The target is a UPF0033 domain-containing protein from Synechococcales.

Target sequence: MSASWADGNPDAQLDLRGIACPLNFIRTKLALERLVPGQILQVDLDRGEPQQQVTQGLESAGHGVTCCDHPEQQGAVRLQVRCHGG

Starting binder, an antibody Fv with a heavy chain (HC) and a light chain (LC), each numbered straight through from its first residue: VH: EVKLVESGGGLVKPGGSLKLSCAASGFTISDYFMSWVRQTPEKRLEWVATIIAYVGATYSLDSVKGRFTFFRDNARNTLYLQMSSLRSEDTAMYFCSRDGRATLLGYWGQGTLVTVSS VL: DVLMTQTPLSLPVGLGDQASISCRSSQSFDYDDDDDVLEWYLQKPGQSPKLLIYKAYKRDSGVPDRFSGSGSGTDFTLKISRVEAEDLGVYYCFQIGDGTSTFGGGTKLEIK

Folding the sequences together gives this model.
């Protein structure tokens, strides 16, 4: 059983481990532009500042964000981002 | 409406200091990535720095590290650029900018002119 | 360090002509080709720069469809299919980088 932290597969995936701000945040926003409200973007990020900044920025924009430990890497996290559409 | 107004530019001698301000309205400055961009007399644009949302960490050109300090005053909703050890190469129109929906430099102020000359 | 080489530096055209501006990056930050983080800006005389194109090809709101962007990786092009007087100014490409971001040197679009 792969580590699905939600009850389904995401609609898109984005691996941003090793990518610093602001590029990681801009790429997340670009990926969300392709999604409609209610769709899920999975985002892998470095733990710490990248995680905090991207999570807070997305929540401020109205997206739903859930965070779990990355299934394969202790220094990383996996976000599930529910697209707000706005 | 998003509005950015730069100020504090002027004439300074090489080695001098100057503090620029960017007064923001229509949004909370700490919620967005804020950037400084400068335009030289030759009309080249240079990205100078981005101050990231919430934490406020700064990414900047190597050539300004140690000479320019970037910070926000959230209570005044204002972004600052403290410049020191100014060189003739720092002569430029300085713009501040806020990120857009999927862009880094989505909104721009009018700029403030810094002239570094003997 | 990323270099953005923009050509030509000056582009004289007649009204109604096509114009083509090239931007080449010394390094790609393209981790997914569909998400090239390359933007085009126009600075009209006396104004601040304004966004035209993001994501290499997508027009910003209100930008006429005579502007089109293309390319990926390290090579990008902005085309204007029929130049109008309001298109005059300096065009810049901009790449958002990992930690630093870089403008091209600019292309001045001028009539005659």

The structures and the binding effects described here were all computed, not measured; plausible as they may be, they are only predictions.

The first mutant changed two HC residues in the starting design, which served as the first template: F33M in CDR-H1 and A102K in CDR-H3. With F33M and A102K introduced, the predicted affinity of the binder for the target held steady, so the template stayed as it was. F33 had packed against the target's P22 and F25; M33 kept both and added I26. A102 had rested on the target's L30 and E33, and K102 exchanged the L30 contact for a salt bridge with E33. Methionine is still hydrophobic and lysine is opposite in charge to E33, which may be why neither swap appeared costly, at least as a pair.

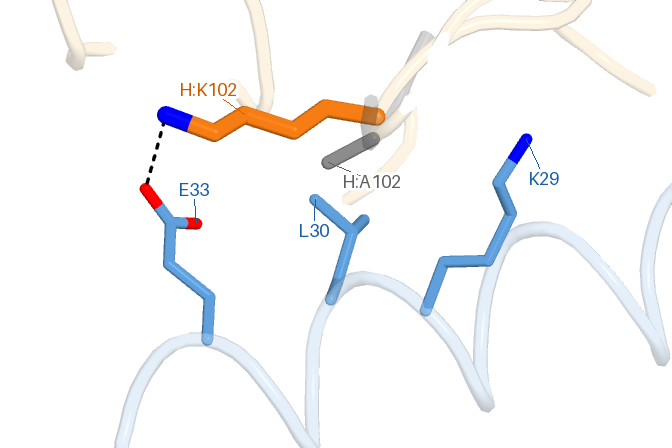
The A102K mutation in HC with the target's K29, L30 and E33; the old side chain is gray, the new one orange and the target's residues blue. Only one of the repeated predictions is pictured each time, with dashes for its possible hydrogen bonds; the discussion ignores those that don't recur across predictions.

Next came D32G in CDR-L1 of LC. With D32G, this binder was predicted to grip the target about the same, and the template was kept. D32 had only grazed the target's R27, and G32, with no side chain to offer, made no lasting contact. Elsewhere, HC R101 gave up a backbone H-bond to the target's K29 and formed a salt bridge with E33. The likeliest reading is that D32 had little to lose.

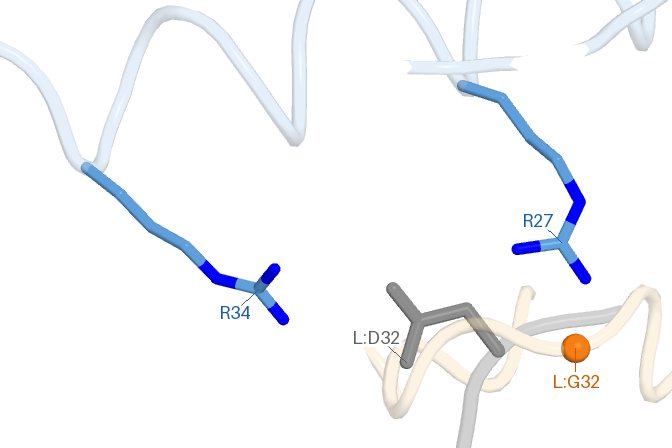
The D32G mutation in LC with the target's R27 and R34.

A102H returned to the CDR-H3 position already tried as lysine. For the binder in complex with the target, the A102H variant was computed to be an affinity-neutral change, so it was not carried forward. A102 touched the target's L30 and E33; H102 let go of L30 but packed on E33 and H-bonded to it. Meanwhile LC Y54 lost its packing on that same E33. The new polar contact may simply have offset what was given up.

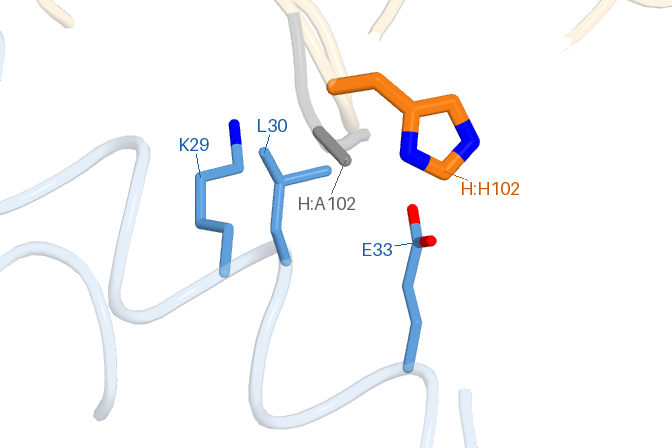
The A102H mutation in HC with the target's K29, L30 and E33.

In CDR-L1, D34L replaced an acidic side chain with a greasy one. The D34L mutant should, by prediction, bind the target just as the template does, and the template stood. D34 had made only slight contact with the target's R34, whereas L34 packed on L14 and R27. Against that gain, HC Y54 lost its H-bond to the target's S60, HC R101 its backbone H-bond to K29, and LC V37 its packing on L30. Gains and losses plausibly cancelled.

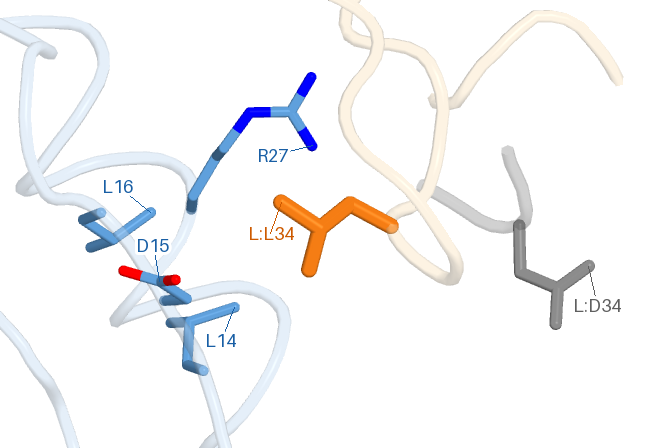
The D34L mutation in LC, with the old binder laid onto the new pose and the target's L14, D15, L16 and R27 drawn.

The next mutant paired D99A in CDR-H3 of HC with D35E in CDR-L1 of LC. With D99A and D35E introduced, the modelled affinity of the binder for the target held steady, and neither mutation was kept. D99 had formed a salt bridge with the target's K29, and A99 left nothing steady in its place; the neighboring backbone H-bond from HC G100 to K29 went too. E35 preserved the salt bridge that D35 had made with the target's R34, as its matching charge would suggest. Why losing the K29 contacts cost so little is not clear from the contacts.

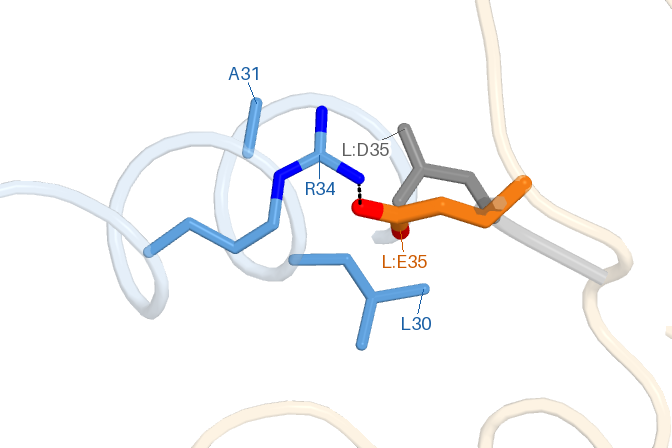
The D35E mutation in LC with the target's L30, A31 and R34.

D98W put a large aromatic side chain in CDR-L3 of LC. With D98W, this binder was predicted to grip the target worse, so the template was retained. D98 had H-bonded to the backbone of the target's A20. The model could not place W98 reliably, so its contacts cannot be read. Tryptophan is much bulkier than aspartate and carries no negative charge, and either difference may have hurt.

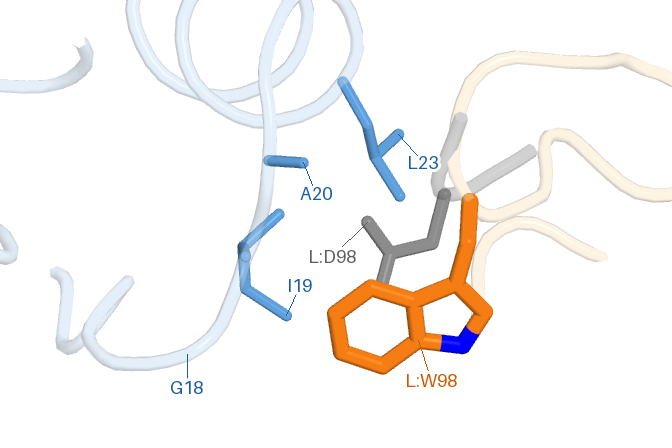
The D98W mutation in LC with the target's G18, I19, A20 and L23.

Another two-chain mutant combined A53Y in CDR-H2 of HC with V37D in CDR-L1 of LC. For the binder in complex with the target, the A53Y and V37D variant was computed to be an affinity-neutral change, and the template remained. A53 had merely brushed the target's Q53, while Y53 packed on F25, K29 and A61. V37 had packed on the target's L23, R27 and L30; D37 kept only R27, adding a salt bridge with it. The whole binder also shifted on the target, with HC F33 and I52 changing partners, so the two mutations cannot be judged separately.

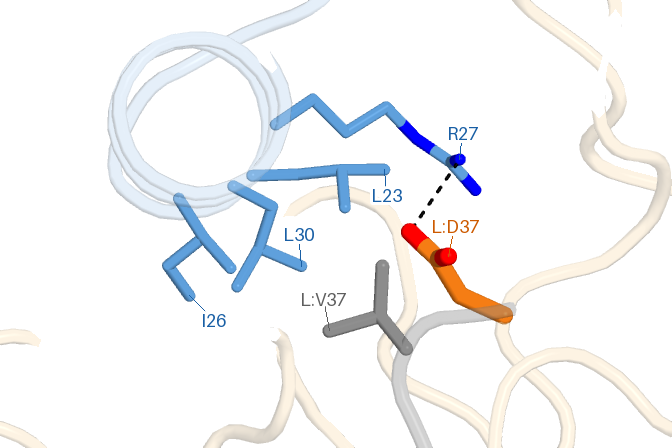
The V37D mutation in LC with the target's L23, I26, R27 and L30.

R101K in CDR-H3 of HC was joined by Y54L in the LC framework. The R101K and Y54L mutant should, on the computed ranking, bind the target just as the template does, so nothing was carried forward. The backbone of R101 had H-bonded to the target's K29; K101 lost that bond and packed on E33 instead. Y54 had packed on the target's L30 and E33 and H-bonded to E33, and L54 held none of this. The contacts lean toward loss and do not explain the even result.

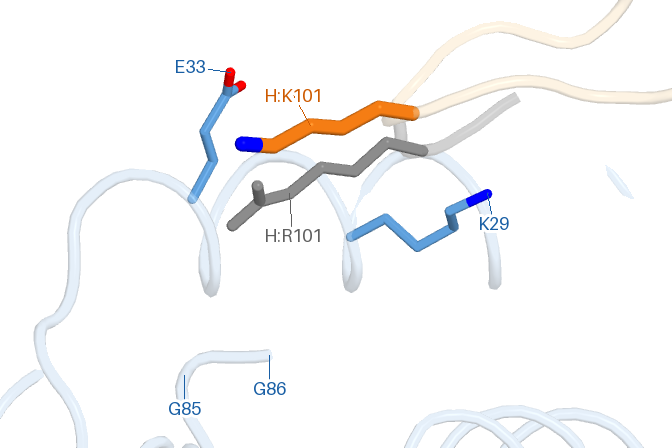
The R101K mutation in HC with the target's K29, E33, G85 and G86.

Two small changes in LC followed: F29Y in CDR-L1 and G97S in CDR-L3. With F29Y and G97S introduced, the predicted affinity of the binder for the target held steady, and the template was unchanged. F29 and G97 both lay at the fringe of the target's L23. Y29 lost its slight touch and S97 kept its own, while HC L104 gained packing on I26. Such weak contacts probably left little to win or lose.

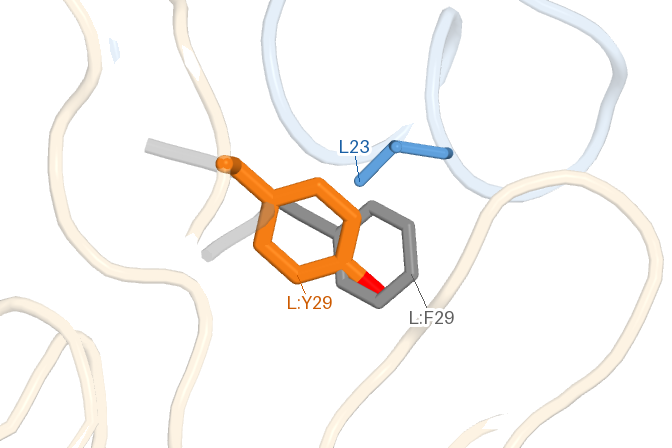
The F29Y mutation in LC with the target's L23.

HC then received I52Y in CDR-H2 and R101F in CDR-H3. With I52Y and R101F, this binder was predicted to grip the target about the same, and the template was kept. I52 had packed on the target's C21 and Q53; Y52 held both, reached P22 and H-bonded to the backbone of C21. F101 retained the backbone H-bond to K29 and packed on E33. HC Y59 lost its contact with C21, but that seems a small price, and the added contacts earned no visible benefit.

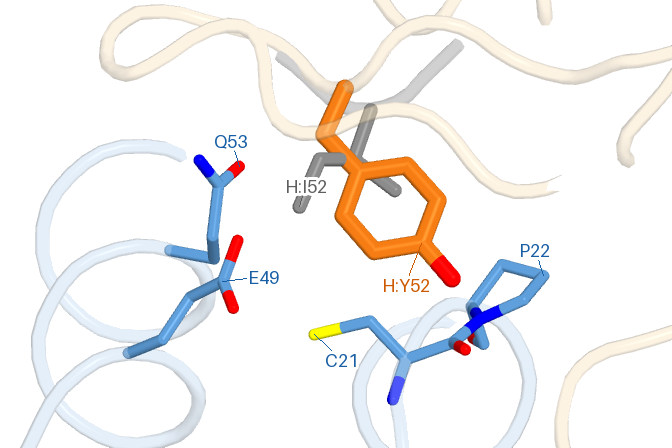
The I52Y mutation in HC with the target's C21, P22, E49 and Q53.

D98E revisited the CDR-L3 position in LC, this time with a longer acidic residue. For the binder in complex with the target, the D98E variant was computed to be an affinity-enhancing change, and it became the new template. E98 kept the H-bond to the backbone of the target's A20 and added packing on I19, A20 and L23. Around it, LC I96 gained P22, HC L104 gained I26, and HC Y59 H-bonded to Q53, though HC Y54 lost its H-bond to S60. The extra length, with the charge intact, probably let this side chain do more.

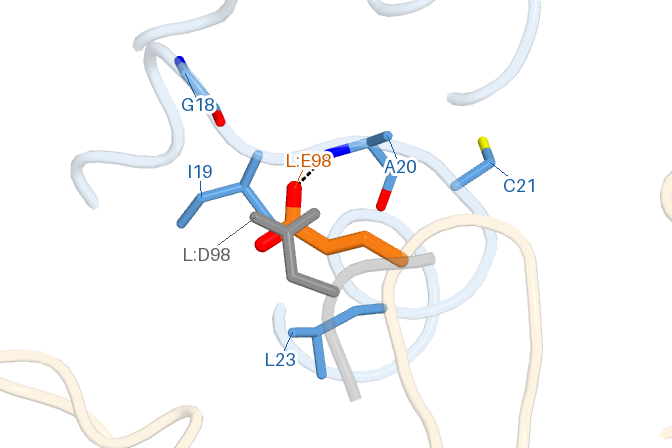
The D98E mutation in LC with the target's G18, I19, A20, C21 and L23.

On that template, Y54F in CDR-H2 of HC was combined with I96M in CDR-L3 of LC. The Y54F and I96M mutant should, by prediction, bind the target less avidly than the template, so both were dropped. Y54 had packed on the target's Q56, and I96 on P22, L23 and I26. Neither replacement could be positioned with confidence. Phenylalanine lacks tyrosine's hydroxyl and methionine is more flexible than isoleucine, but nothing here shows which change did the harm.

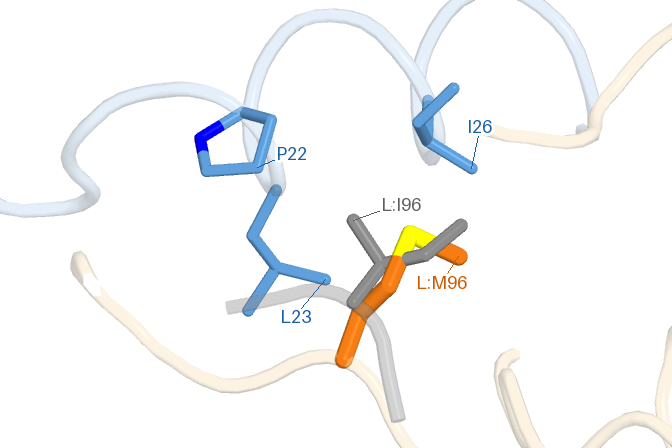
The I96M mutation in LC with the target's P22, L23 and I26.

A53V made a modest change in CDR-H2 of HC. With A53V introduced, the predicted affinity of the binder for the target rose, and the mutant became the template. A53 had skimmed the target's Q56 and G57, and V53 made no lasting contact at all. The contacts therefore give no reason for the gain.

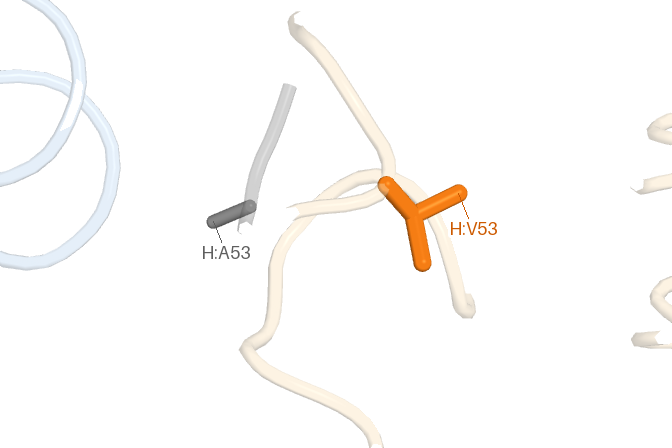
The A53V mutation in HC, with the old binder laid onto the new pose; no target residue is close enough to be drawn.

A57T in CDR-H2 and D99E in CDR-H3 were then added together in HC. With A57T and D99E, this binder was predicted to grip the target better, and both were carried forward. T57 did no more than A57 had, just touching the target's Q53. E99 kept the salt bridge with K29 and also packed on F25, while HC Y54 gained contacts with Q53 and G57. A longer acidic side chain may have helped, but the pair was not separated.

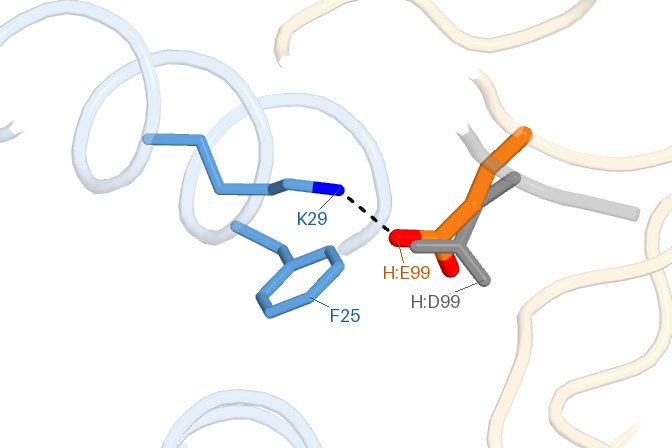
The D99E mutation in HC with the target's F25 and K29.

D31S shortened a side chain in CDR-H1 of HC and removed its charge. For the binder in complex with the target, the D31S variant was computed to be an affinity-neutral change, and the template stayed. D31 had packed on the target's S60, and S31 scarcely reached it. With no charged partner at stake there, the loss was probably minor.

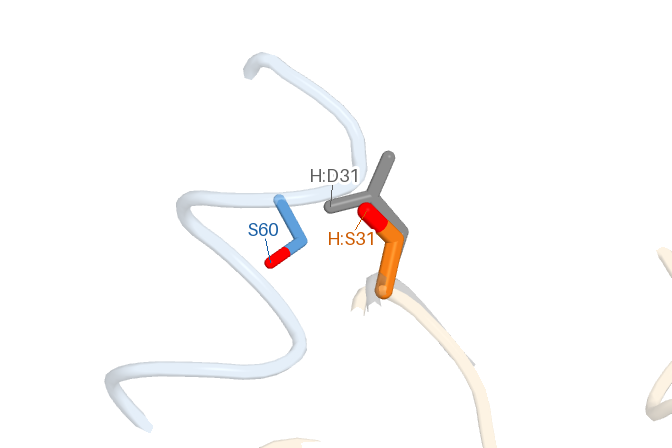
The D31S mutation in HC with the target's S60.

Two CDR-H2 positions in HC changed next: I52V and V55K. The I52V and V55K mutant should, by prediction, bind the target more avidly than the template, and it took over that role. V52 kept packing on the target's Q53 but let go of C21. V55 had packed on Q52, while K55 made no steady contact. Nearby, HC V53 now packed on Q56, Y54 on Q52 and Y59 on Q53, yet Y54 lost H-bonds to the backbones of Q53 and G57. This mixed balance does not clearly explain the improvement.

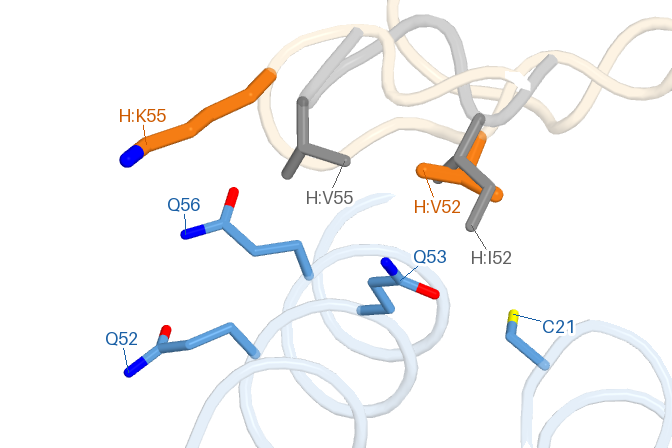
The I52V and V55K mutations in HC with the target's C21, Q52, Q53 and Q56.

F33Q in CDR-H1 of HC was tried alongside D32Q in CDR-L1 of LC. With F33Q and D32Q introduced, the predicted affinity of the binder for the target fell sharply, and the template was kept. F33 had packed on the target's C21 and F25; Q33 kept F25, lost C21 and H-bonded to Q53. HC Y59 lost both its contacts with Q53, and HC E99 its packing on F25. Q32 only skimmed L14 and D15. A polar side chain in place of an aromatic one at position 33 is the likelier cause, since D32G had been neutral, but F33Q was never tested alone.

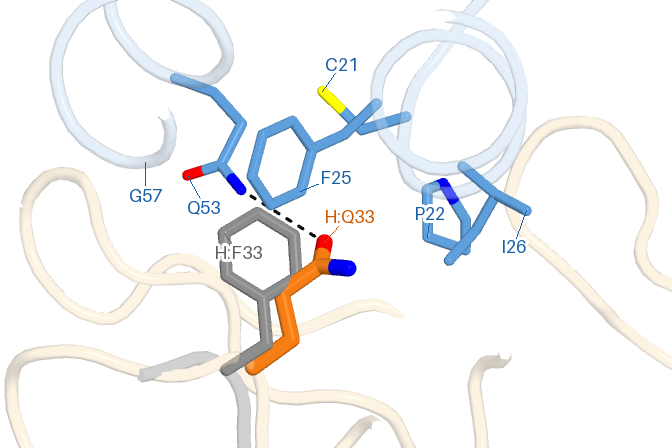
The F33Q mutation in HC with the target's C21, P22, F25, I26, Q53 and G57.

D31N in CDR-H1 of HC came with D32K in CDR-L1 of LC. With D31N and D32K, this binder was predicted to grip the target about the same, and the template was left alone. N31 packed on the target's S60 just as D31 had. D32 had barely met R27, and K32 found no steady partner. LC K58 lost its salt bridge with E33, while the backbones of LC F29 and D35 each gained an H-bond to R27. Both positions appear tolerant, perhaps because they lean so little on the target.

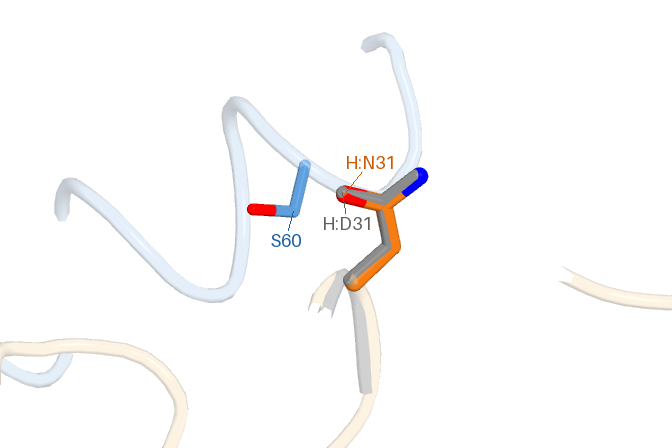
The D31N mutation in HC with the target's S60.

The best design overall was therefore the I52V and V55K mutant, which also carries A53V, A57T and D99E in HC and D98E in LC. Its predicted affinity is far better than that of the starting design.

Final binder: VH: EVKLVESGGGLVKPGGSLKLSCAASGFTISDYFMSWVRQTPEKRLEWVATIVVYKGTTYSLDSVKGRFTFFRDNARNTLYLQMSSLRSEDTAMYFCSREGRATLLGYWGQGTLVTVSS VL: DVLMTQTPLSLPVGLGDQASISCRSSQSFDYDDDDDVLEWYLQKPGQSPKLLIYKAYKRDSGVPDRFSGSGSGTDFTLKISRVEAEDLGVYYCFQIGEGTSTFGGGTKLEIK

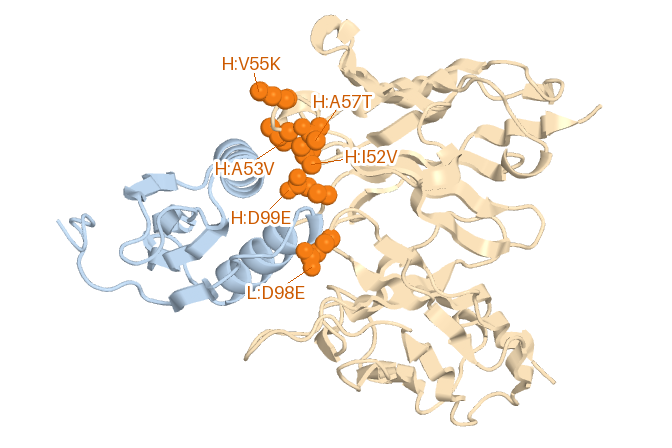
The whole final complex, with the target in pale blue, the binder in pale orange and the side chains that differ from the start as orange spheres.

What does this target want from a binder? At its center lies a hydrophobic patch, including P22, L23, F25 and I26, ringed by the charged residues R27, K29, E33 and R34. The predictions favor a hydrophobic side chain at HC 33: phenylalanine served well and methionine was tolerated in a pair, while glutamine came with the steepest drop. LC I96 and HC Y54 are best left alone, since changing them together was unfavorable, though the blame cannot be divided.

The clearest single lesson is at LC 98, where the predictions favor an acidic side chain with some length: glutamate over aspartate, and not bulky tryptophan. Glutamate also looks suitable at HC 99, facing K29 and F25, but it arrived with A57T, and alanine there was neutral alongside D35E. An acid at LC 35 suits R34, with either length accepted.

In CDR-H2, valine at HC 53 is favored for reasons the contacts don't reveal, and valine at 52 with lysine at 55 is favored as a pair. HC 31, HC 102 and LC 32 look forgiving, so they offer little leverage. Above all, the predictions advise against putting polar or oversized side chains where the binder already fits the target closely, and against counting contacts as proof of a gain: several mutants added them and came out no better.